Engineer: A phenylalanine on a loop of the target, (d)CMP kinase from the Parcubacteria group, sits among side chains from two helices of our 66-residue minibinder.

The target sequence is: MKKQIITINGFPGSGKSSTADLVAKELNFKRFSSGDFMRQIALDRGISLNELSIKAETEKEVDNDIDNAVKKAGETEKIVIDSRLAFHWIPKSFKVYLDLSPEIAKERISNNLKTNKFRQESEGQANIDEIYKKIISRLESEKKRYWDLYKIDHTNKNNFDLIIDTNKNNLNQVVDIVVKEYKNWINN

The starting binder is: SLLDYMWDMLERLRPKMTDEEYHEVYESIEIIQEASGGNDSNLSEEEINFLKDLAEGLKKMFGYKV

Computed backbone of the complex, before any changes:
């Protein structure tokens, strides 16, 4: 039976978190992010988020805790989750992927870090090339880890009910498409 | 840690921010966090300075207190 749950995944820079927040607001759904799950696990263990992140690099138990938190969230309804494996752990959710080519993703990351209007001007500048390379390296490592642990490729577009090209659709358009297609999906 | 501080600041400032303002800052912090894996020891000096500059700008605009 279909659940009133939307899971949102996407390439870095695709607007995944902004989309999740606005879709949840439009539907009056509660939103959960990967960060929300990590923060709760850190709190439950009595450690900082930084300490948990270090442990996550080497400990399967952190992955298991995240997976269990996502599964537990999937026991409720009227939620939007932007977590990497939520599509897998909540198979009866409406599964959305926000697509973006790597070249455009790098440009969007660069623009975000260079033009953030809340940042004071200073001599310090983010090294965009280094940041992007670190992100890609970590995505590749993550893809291998999930294959080794679960035999899934979370980047495979066949996992998802809806794929949206975020180069061709701005944030408002993406939100409108997700809401419309969810309502069609849940009612059929 | 600096990343922990940034997330806490953002959540406390959320009620004072528009959705657009919130998402712009959220994405900036998330980008740096993804690059480091959430581990502050993986942050470059430039990334640390970016986050510190961002924090100062947020305090100035929204009046955040520790």
């Amino acid at each position: 039976m279909k659940k009133q749950i939307i899971t949102i995944n996407g390439f870095p820079g695709s607007g995944k978190s902004s989309t999740a927040d606005l879709v949840a607001k439009e539907l009056n759904f509660k939103r959960f992010s990967s960060g929300d799950f990590m923060r709760q696990i850190a709190l439950d263990r009595g450690i900082s988020l930084n300490e948990l992140s270090i442990k996550a690099e080497t400990e399967k138990e952190v992955d298991n805790d995240i997976d269990n938190a996502v599964k537990k969230a999937g026991e409720t309804e009227k939620i939007v989750i932007d977590s990497r494996l939520a599509f897998h752990w909540i198979p009866k959710s409406f599964k959305v992927y926000l697509d973006l080519s790597p070249e455009i993703a790098k440009e969007r990351i660069s623009n975000n870090l260079k033009t953030n209007k809340f940042r004071q001007e200073s001599e310090g500048q983010a090294n965009i090339d280094e940041i992007y390379k670190k992100i890609i390296s970590r995505l590749e490592s993550e893809k291998k880890r999930y294959w080794d642990l679960y035999k899934i490729d979370h980047t495979n577009k066949n996992n998802f009910d809806l794929i949206i090209d975020t180069n061709k659709n701005n944030l408002n358009q993406v939100v409108d498409i997700v809401v419309k297609e969810y309502k069609n999906w849940i009612n059929n | 840690s600096l990343l922990d501080y940034m997330w806490d600041m953002l959540e406390r400032l959320r009620p004072k921010m528009t959705d657009e303002e919130y998402h712009e800052v959220y994405e900036s912090i998330e980008i740096i966090q993804e690059a480091s894996g959430g581990n502050d020891s993986n942050l470059s000096e430039e990334e640390i300075n970016f986050l510190k500059d961002l924090a100062e700008g947020l305090k100035k605009m929204f009046g955040y207190k520790v």

Analyst: That is the target's Phe118. All structures and binding effects here are computed, and none is measured. Replaced residues always belong to the binder, and the partners they touch to the target. Each variant is compared with the incumbent, the best design so far.

Engineer: How does binding shift with Glu24→Leu/Asn39→Gln/Asp53→Tyr/Glu56→Gly? Glu24 hydrogen-bonds to the Lys117 backbone, Asn39 touches Ile54, Asp53 pairs with Arg119, and Glu56 has no steady partner.

Analyst: Predicted binding hardly shifts. Leu24 stays against Phe118 and Gln39 bonds to Glu57, while Tyr53 gives up the salt bridge. Gains and losses may cancel.

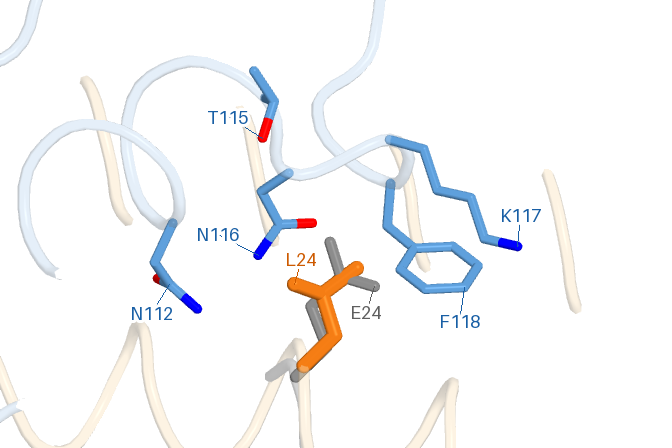
Glu24→Leu near target Asn116, Lys117 and Phe118, with the old side chain gray, the new one orange and target residues blue. Only one of the repeated predictions is pictured each time, with dashes for its possible hydrogen bonds; some don't hold up in repeat predictions, and the text doesn't count them.

Engineer: Should Leu43→Pro/Val66→Gln be avoided? Neither loop residue steadily touches the target.

Analyst: Yes, predicted binding drops sharply. The new residues make no steady contact either, so the interface offers little explanation. Proline might distort the loop before helix 3.

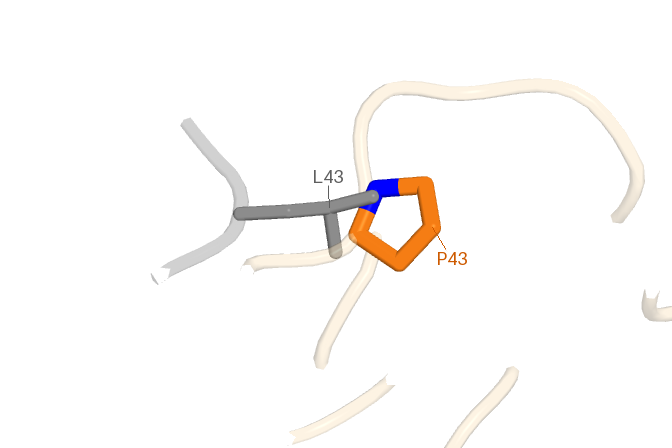
Leu43→Pro, with no target residue close enough to draw.

Engineer: Does Gly37→Asp/Leu58→Ile bind less well than the incumbent? Loop residue Gly37 grazes Ser53 and Arg138, and Leu58 rests on Phe118.

Analyst: Yes, less well in the prediction. Ile58 keeps its partner. Asp37 forms a salt bridge with Arg138 but approaches Glu142, so repulsion or the loss of glycine's flexibility may outweigh the gain.

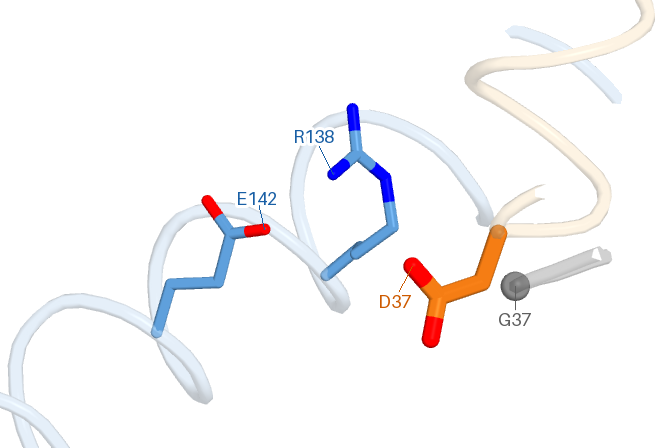
Gly37→Asp beside target Arg138 and Glu142.

Engineer: Which way does Phe50→Tyr/Leu58→Ile move binding? Both are in helix 3, Phe50 against Leu113 and Arg119, Leu58 against Phe118.

Analyst: Predicted binding shifts upward, making this the incumbent. Tyr50 keeps the ring contacts, reaches Ala126 and hydrogen-bonds to the Leu113 backbone. Its hydroxyl is a plausible cause, though Ile58, still on Phe118, may contribute.

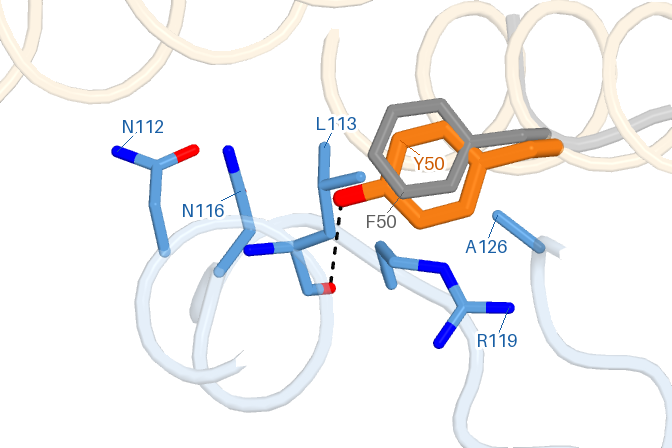
Phe50→Tyr among target Leu113, Arg119 and Ala126.

Engineer: Is Asp4→Glu/Ser28→Asp one to avoid? Asp4 bonds to the Asn50 backbone, and Ser28 to Asn112 and Asn116.

Analyst: Not necessarily; it's predicted to be neutral. The longer Glu4 reaches the Leu49 backbone too, while Asp28 keeps Asn116 but loses Asn112, perhaps an even trade.

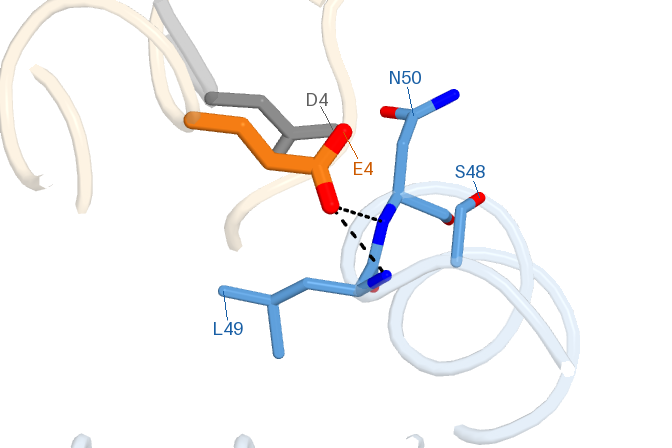
Asp4→Glu near target Leu49 and Asn50.

Engineer: Does Ser28→Asp/Met61→His bind less well? Ser28 has those two asparagine partners, and Met61 lies against Phe118.

Analyst: No, it is modelled to bind about as well. Asp28 again exchanges Asn112 for contact with Leu113, and His61 still meets Phe118, suggesting that a ring can stand in for methionine.

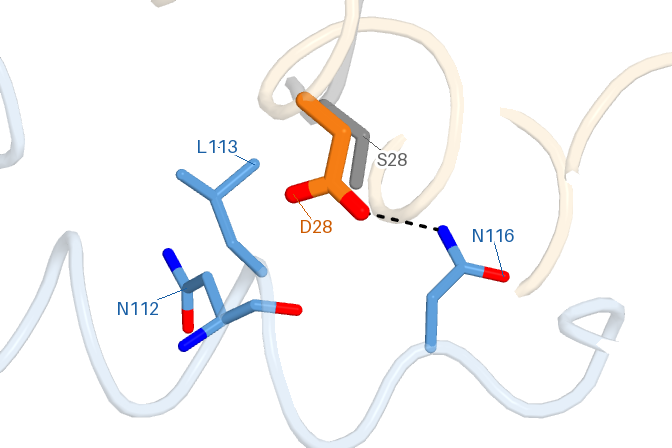
Ser28→Asp beside target Asn112, Leu113 and Asn116.

Engineer: How does binding shift with Asp4→Phe/Asp53→Trp? Asp4 bonds to the Asn50 backbone, and Asp53 to Arg119 and the Gln120 backbone.

Analyst: It shifts far downward in the prediction. Phe4 touches Leu49 and Trp53 touches Gln125, but those polar bonds are gone. Tyr53 is tolerated in another combination, so the lost salt bridge is probably not the whole explanation.

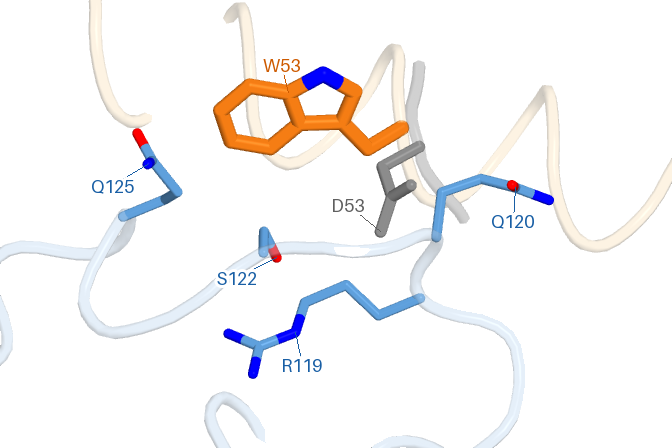
Asp53→Trp near target Arg119, Gln120 and Gln125.

Engineer: Should Glu21→Phe/Glu27→Gly be avoided? In helix 2, Glu21 touches Phe118, and Glu27 hydrogen-bonds to Ser18 and Asn112.

Analyst: Yes, computed binding drops. Phe21 keeps the same partner, but Gly27 only brushes Asn112. Glycine may leave a gap and loosen the helix.

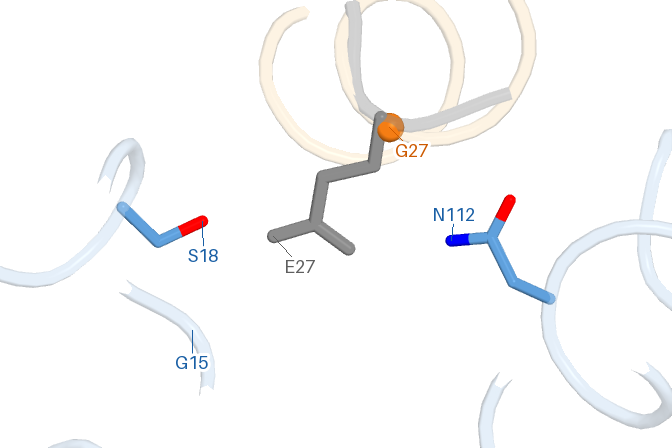
Glu27→Gly near target Ser18 and Asn112.

Engineer: Does Glu21→Lys/Glu27→Tyr, which alters those same contacts, bind less well than the incumbent?

Analyst: No, about as well, by prediction. Lys21 stays on Phe118, while Tyr27 lies against Ile109 and Asn112 and bonds to the Gly13 backbone. Position 27 may need reach and a hydrogen bond more than a charge.

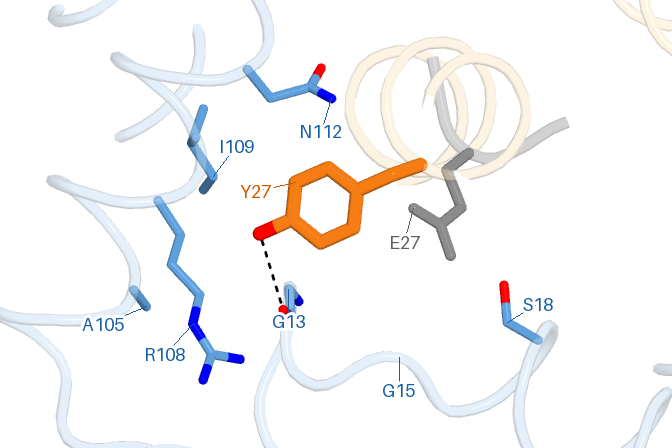
Glu27→Tyr among target Gly13, Ile109 and Asn112.

Engineer: What shift comes with Glu27→Val/Asp53→Gln/Leu54→Ile/Lys60→Leu? Glu27 bonds to Ser18 and Asn112, Asp53 pairs with Arg119, Leu54 sits by Phe118, and Lys60 grazes Gln120.

Analyst: Predicted binding shifts downward. Val27 loses both hydrogen bonds, Gln53 reduces the salt bridge to a hydrogen bond, Ile54 moves to Asn116 and Arg119, and Leu60 meets Gln120. Weaker polar anchoring may be responsible, but no replacement is isolated.

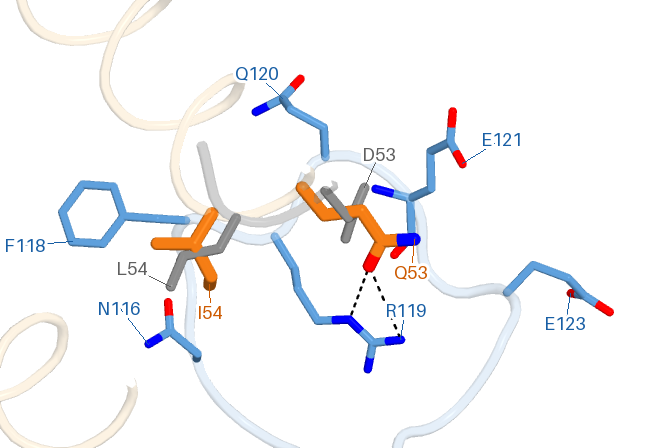
Asp53→Gln/Leu54→Ile near target Asn116, Phe118 and Arg119.

Engineer: Should we avoid Glu34→Leu/Val66→Asp? Glu34, in helix 2, pairs with Arg84 and touches Ile135; the terminal Val66 has no steady partner.

Analyst: No, it boosts predicted binding and becomes the incumbent. Leu34 nestles against Pro12 and Ile135, and the backbones of binder Ala35 and Ser36 bond to Arg138. That nonpolar patch plausibly prefers leucine to a charge, although Asp66, still without a partner, could act indirectly.

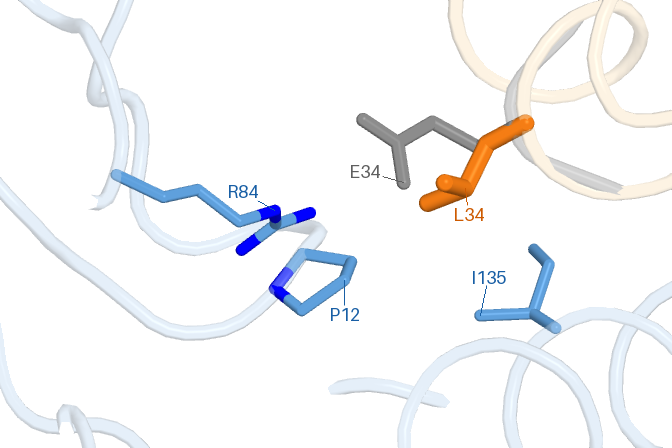
Glu34→Leu among target Pro12, Arg84 and Ile135.

Engineer: Does Glu20→Asp/Ser36→Asn bind less well? Glu20 has no steady contact, and the Ser36 backbone bonds to Arg138.

Analyst: No, it is expected to bind just about as well. Asp20 stays free, and Asn36 bonds to Lys134 instead, apparently an equivalent exchange.

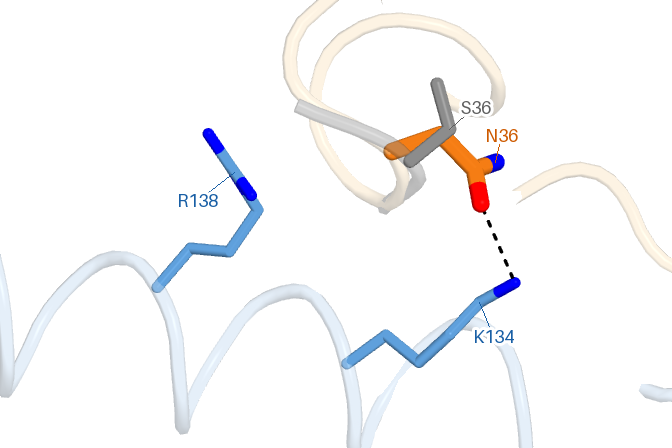
Ser36→Asn near target Lys134 and Arg138.

Engineer: Does binding shift with Trp7→Asp/Val25→Thr/Asn42→Trp/Asn49→Thr? Trp7 grazes Arg39, Val25 touches Phe118, the Asn42 backbone bonds to Lys134, and Asn49 has no steady partner.

Analyst: No real shift is predicted. Asp7 gains a salt bridge with Arg39 and Trp42 a bond to Glu57, but Thr25 loosens its hold on Phe118, possibly offsetting them.

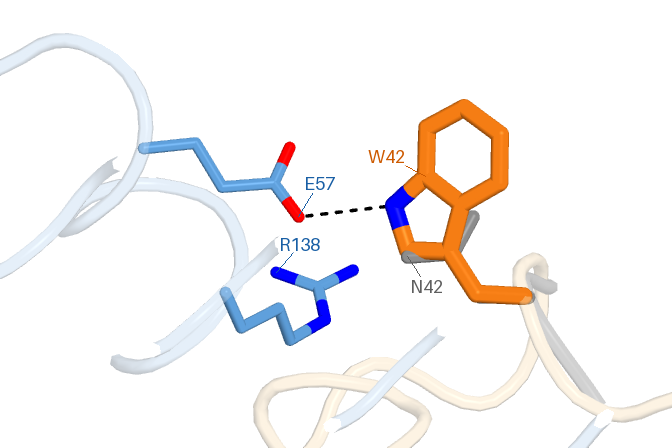
Asn42→Trp near target Glu57 and Arg138.

Engineer: Should Asp4→Leu/Tyr50→Arg be avoided? Asp4 now touches Leu49, while Tyr50 bonds to the Leu113 backbone and lies against Arg119 and Ala126.

Analyst: Yes, predicted binding drops steeply. Leu4 moves to Met38, Leu52 and Ser53. Arg50 keeps the backbone bond and pairs with Glu123, but puts positive charge beside Arg119. That repulsion, the missing ring or the displaced residue 4 could each matter.

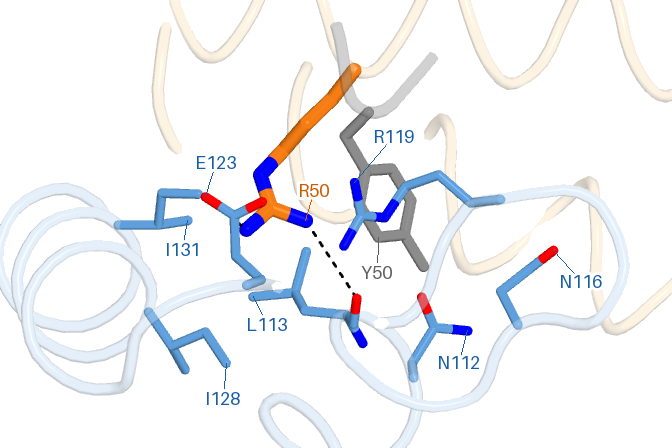
Tyr50→Arg among target Leu113, Arg119 and Glu123.

Engineer: Does Asp4→Glu/Glu20→Asp/Glu24→Gln/Met61→His bind less well? Asp4 touches Leu49, Glu20 is free, Glu24 bonds to the Lys117 backbone, and Met61 rests on Phe118.

Analyst: No, it is predicted to bind better and becomes the incumbent. Glu4 bonds to the Leu49 backbone, His61 keeps Phe118, and binder Glu21 pairs with Lys117. Gln24 bonds to the Thr115 backbone, where its amide can donate a hydrogen bond as glutamate cannot. The other three replacements each appear in neutral variants, which points toward Gln24 without isolating it.

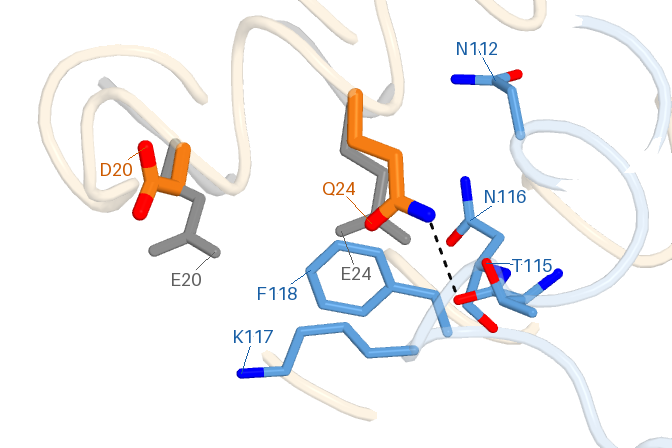
Glu24→Gln/Glu20→Asp near target Asn112, Thr115 and Asn116.

Engineer: How does binding shift with Arg14→Leu/Glu21→Ala/Tyr26→Phe/Tyr50→Lys? Arg14 pairs with Asp21 and Glu21 with Lys117; Tyr26 touches Ser17, and Tyr50 bonds to the Leu113 backbone.

Analyst: Predicted binding shifts far downward, and the binder settles in a different position. Both salt bridges vanish, Phe26 moves toward Met38, and Lys50 only brushes Phe118 and Asn127. Too many anchors probably go at once.

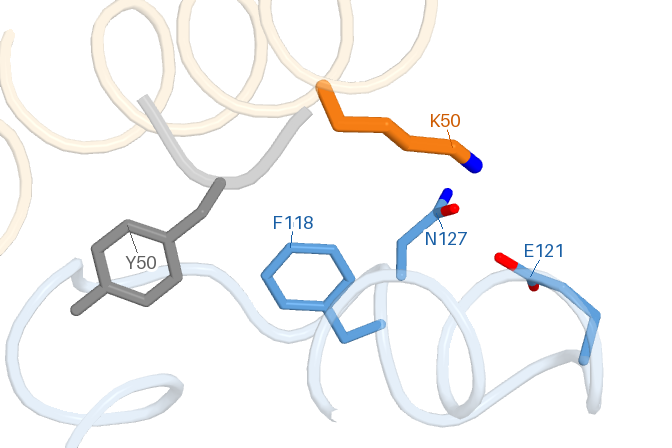
Tyr50→Lys near target Phe118, Glu121 and Asn127, with the old binder laid onto the new pose.

Engineer: Which design is best overall?

Analyst: The one carrying Asp4→Glu/Glu20→Asp/Glu24→Gln/Glu34→Leu/Phe50→Tyr/Leu58→Ile/Met61→His/Val66→Asp. It is predicted to bind far better than the start, with a confidently modelled interface.

Its sequence is: SLLEYMWDMLERLRPKMTDDEYHQVYESIEIIQLASGGNDSNLSEEEINYLKDLAEGIKKHFGYKD

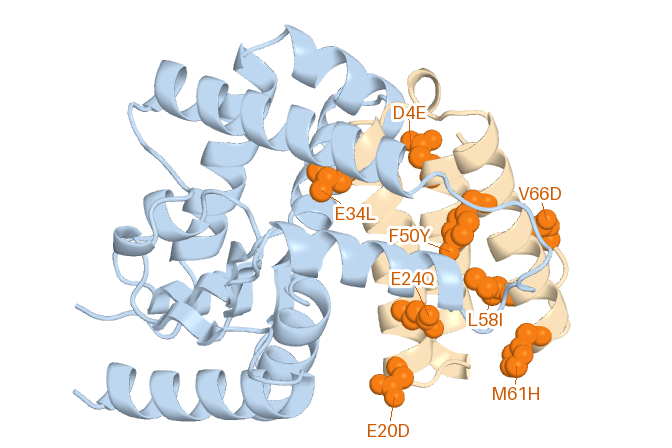
The final complex, with the target pale blue, the binder pale orange and side chains that differ from the start as orange spheres.

Engineer: What does this target want from a binder?

Analyst: The predictions favor surrounding target Phe118 with nonpolar or ring side chains, here binder Met17, Val25, Ile58, His61 and Phe62. They favor tyrosine at binder position 50, against Leu113 and Arg119, and leucine at 34, against Pro12 and Ile135.

Polar groups complete the fit. Binder Gln24 and Ser28 bond along the target stretch from Asn112 to Asn116, position 27 suits a long hydrogen-bonding side chain, and position 4 an acid near the Leu49 backbone. Binder Arg14, Glu21 and Asp53 pair with target Asp21, Lys117 and Arg119, respectively.

The predictions disfavor variants with a positive charge at binder position 50, glycine or valine at 27, large hydrophobic residues at 4, tryptophan or glutamine at 53, aspartate at 37 or proline at 43. Each of these comes with other replacements, so the individual blame remains an inference.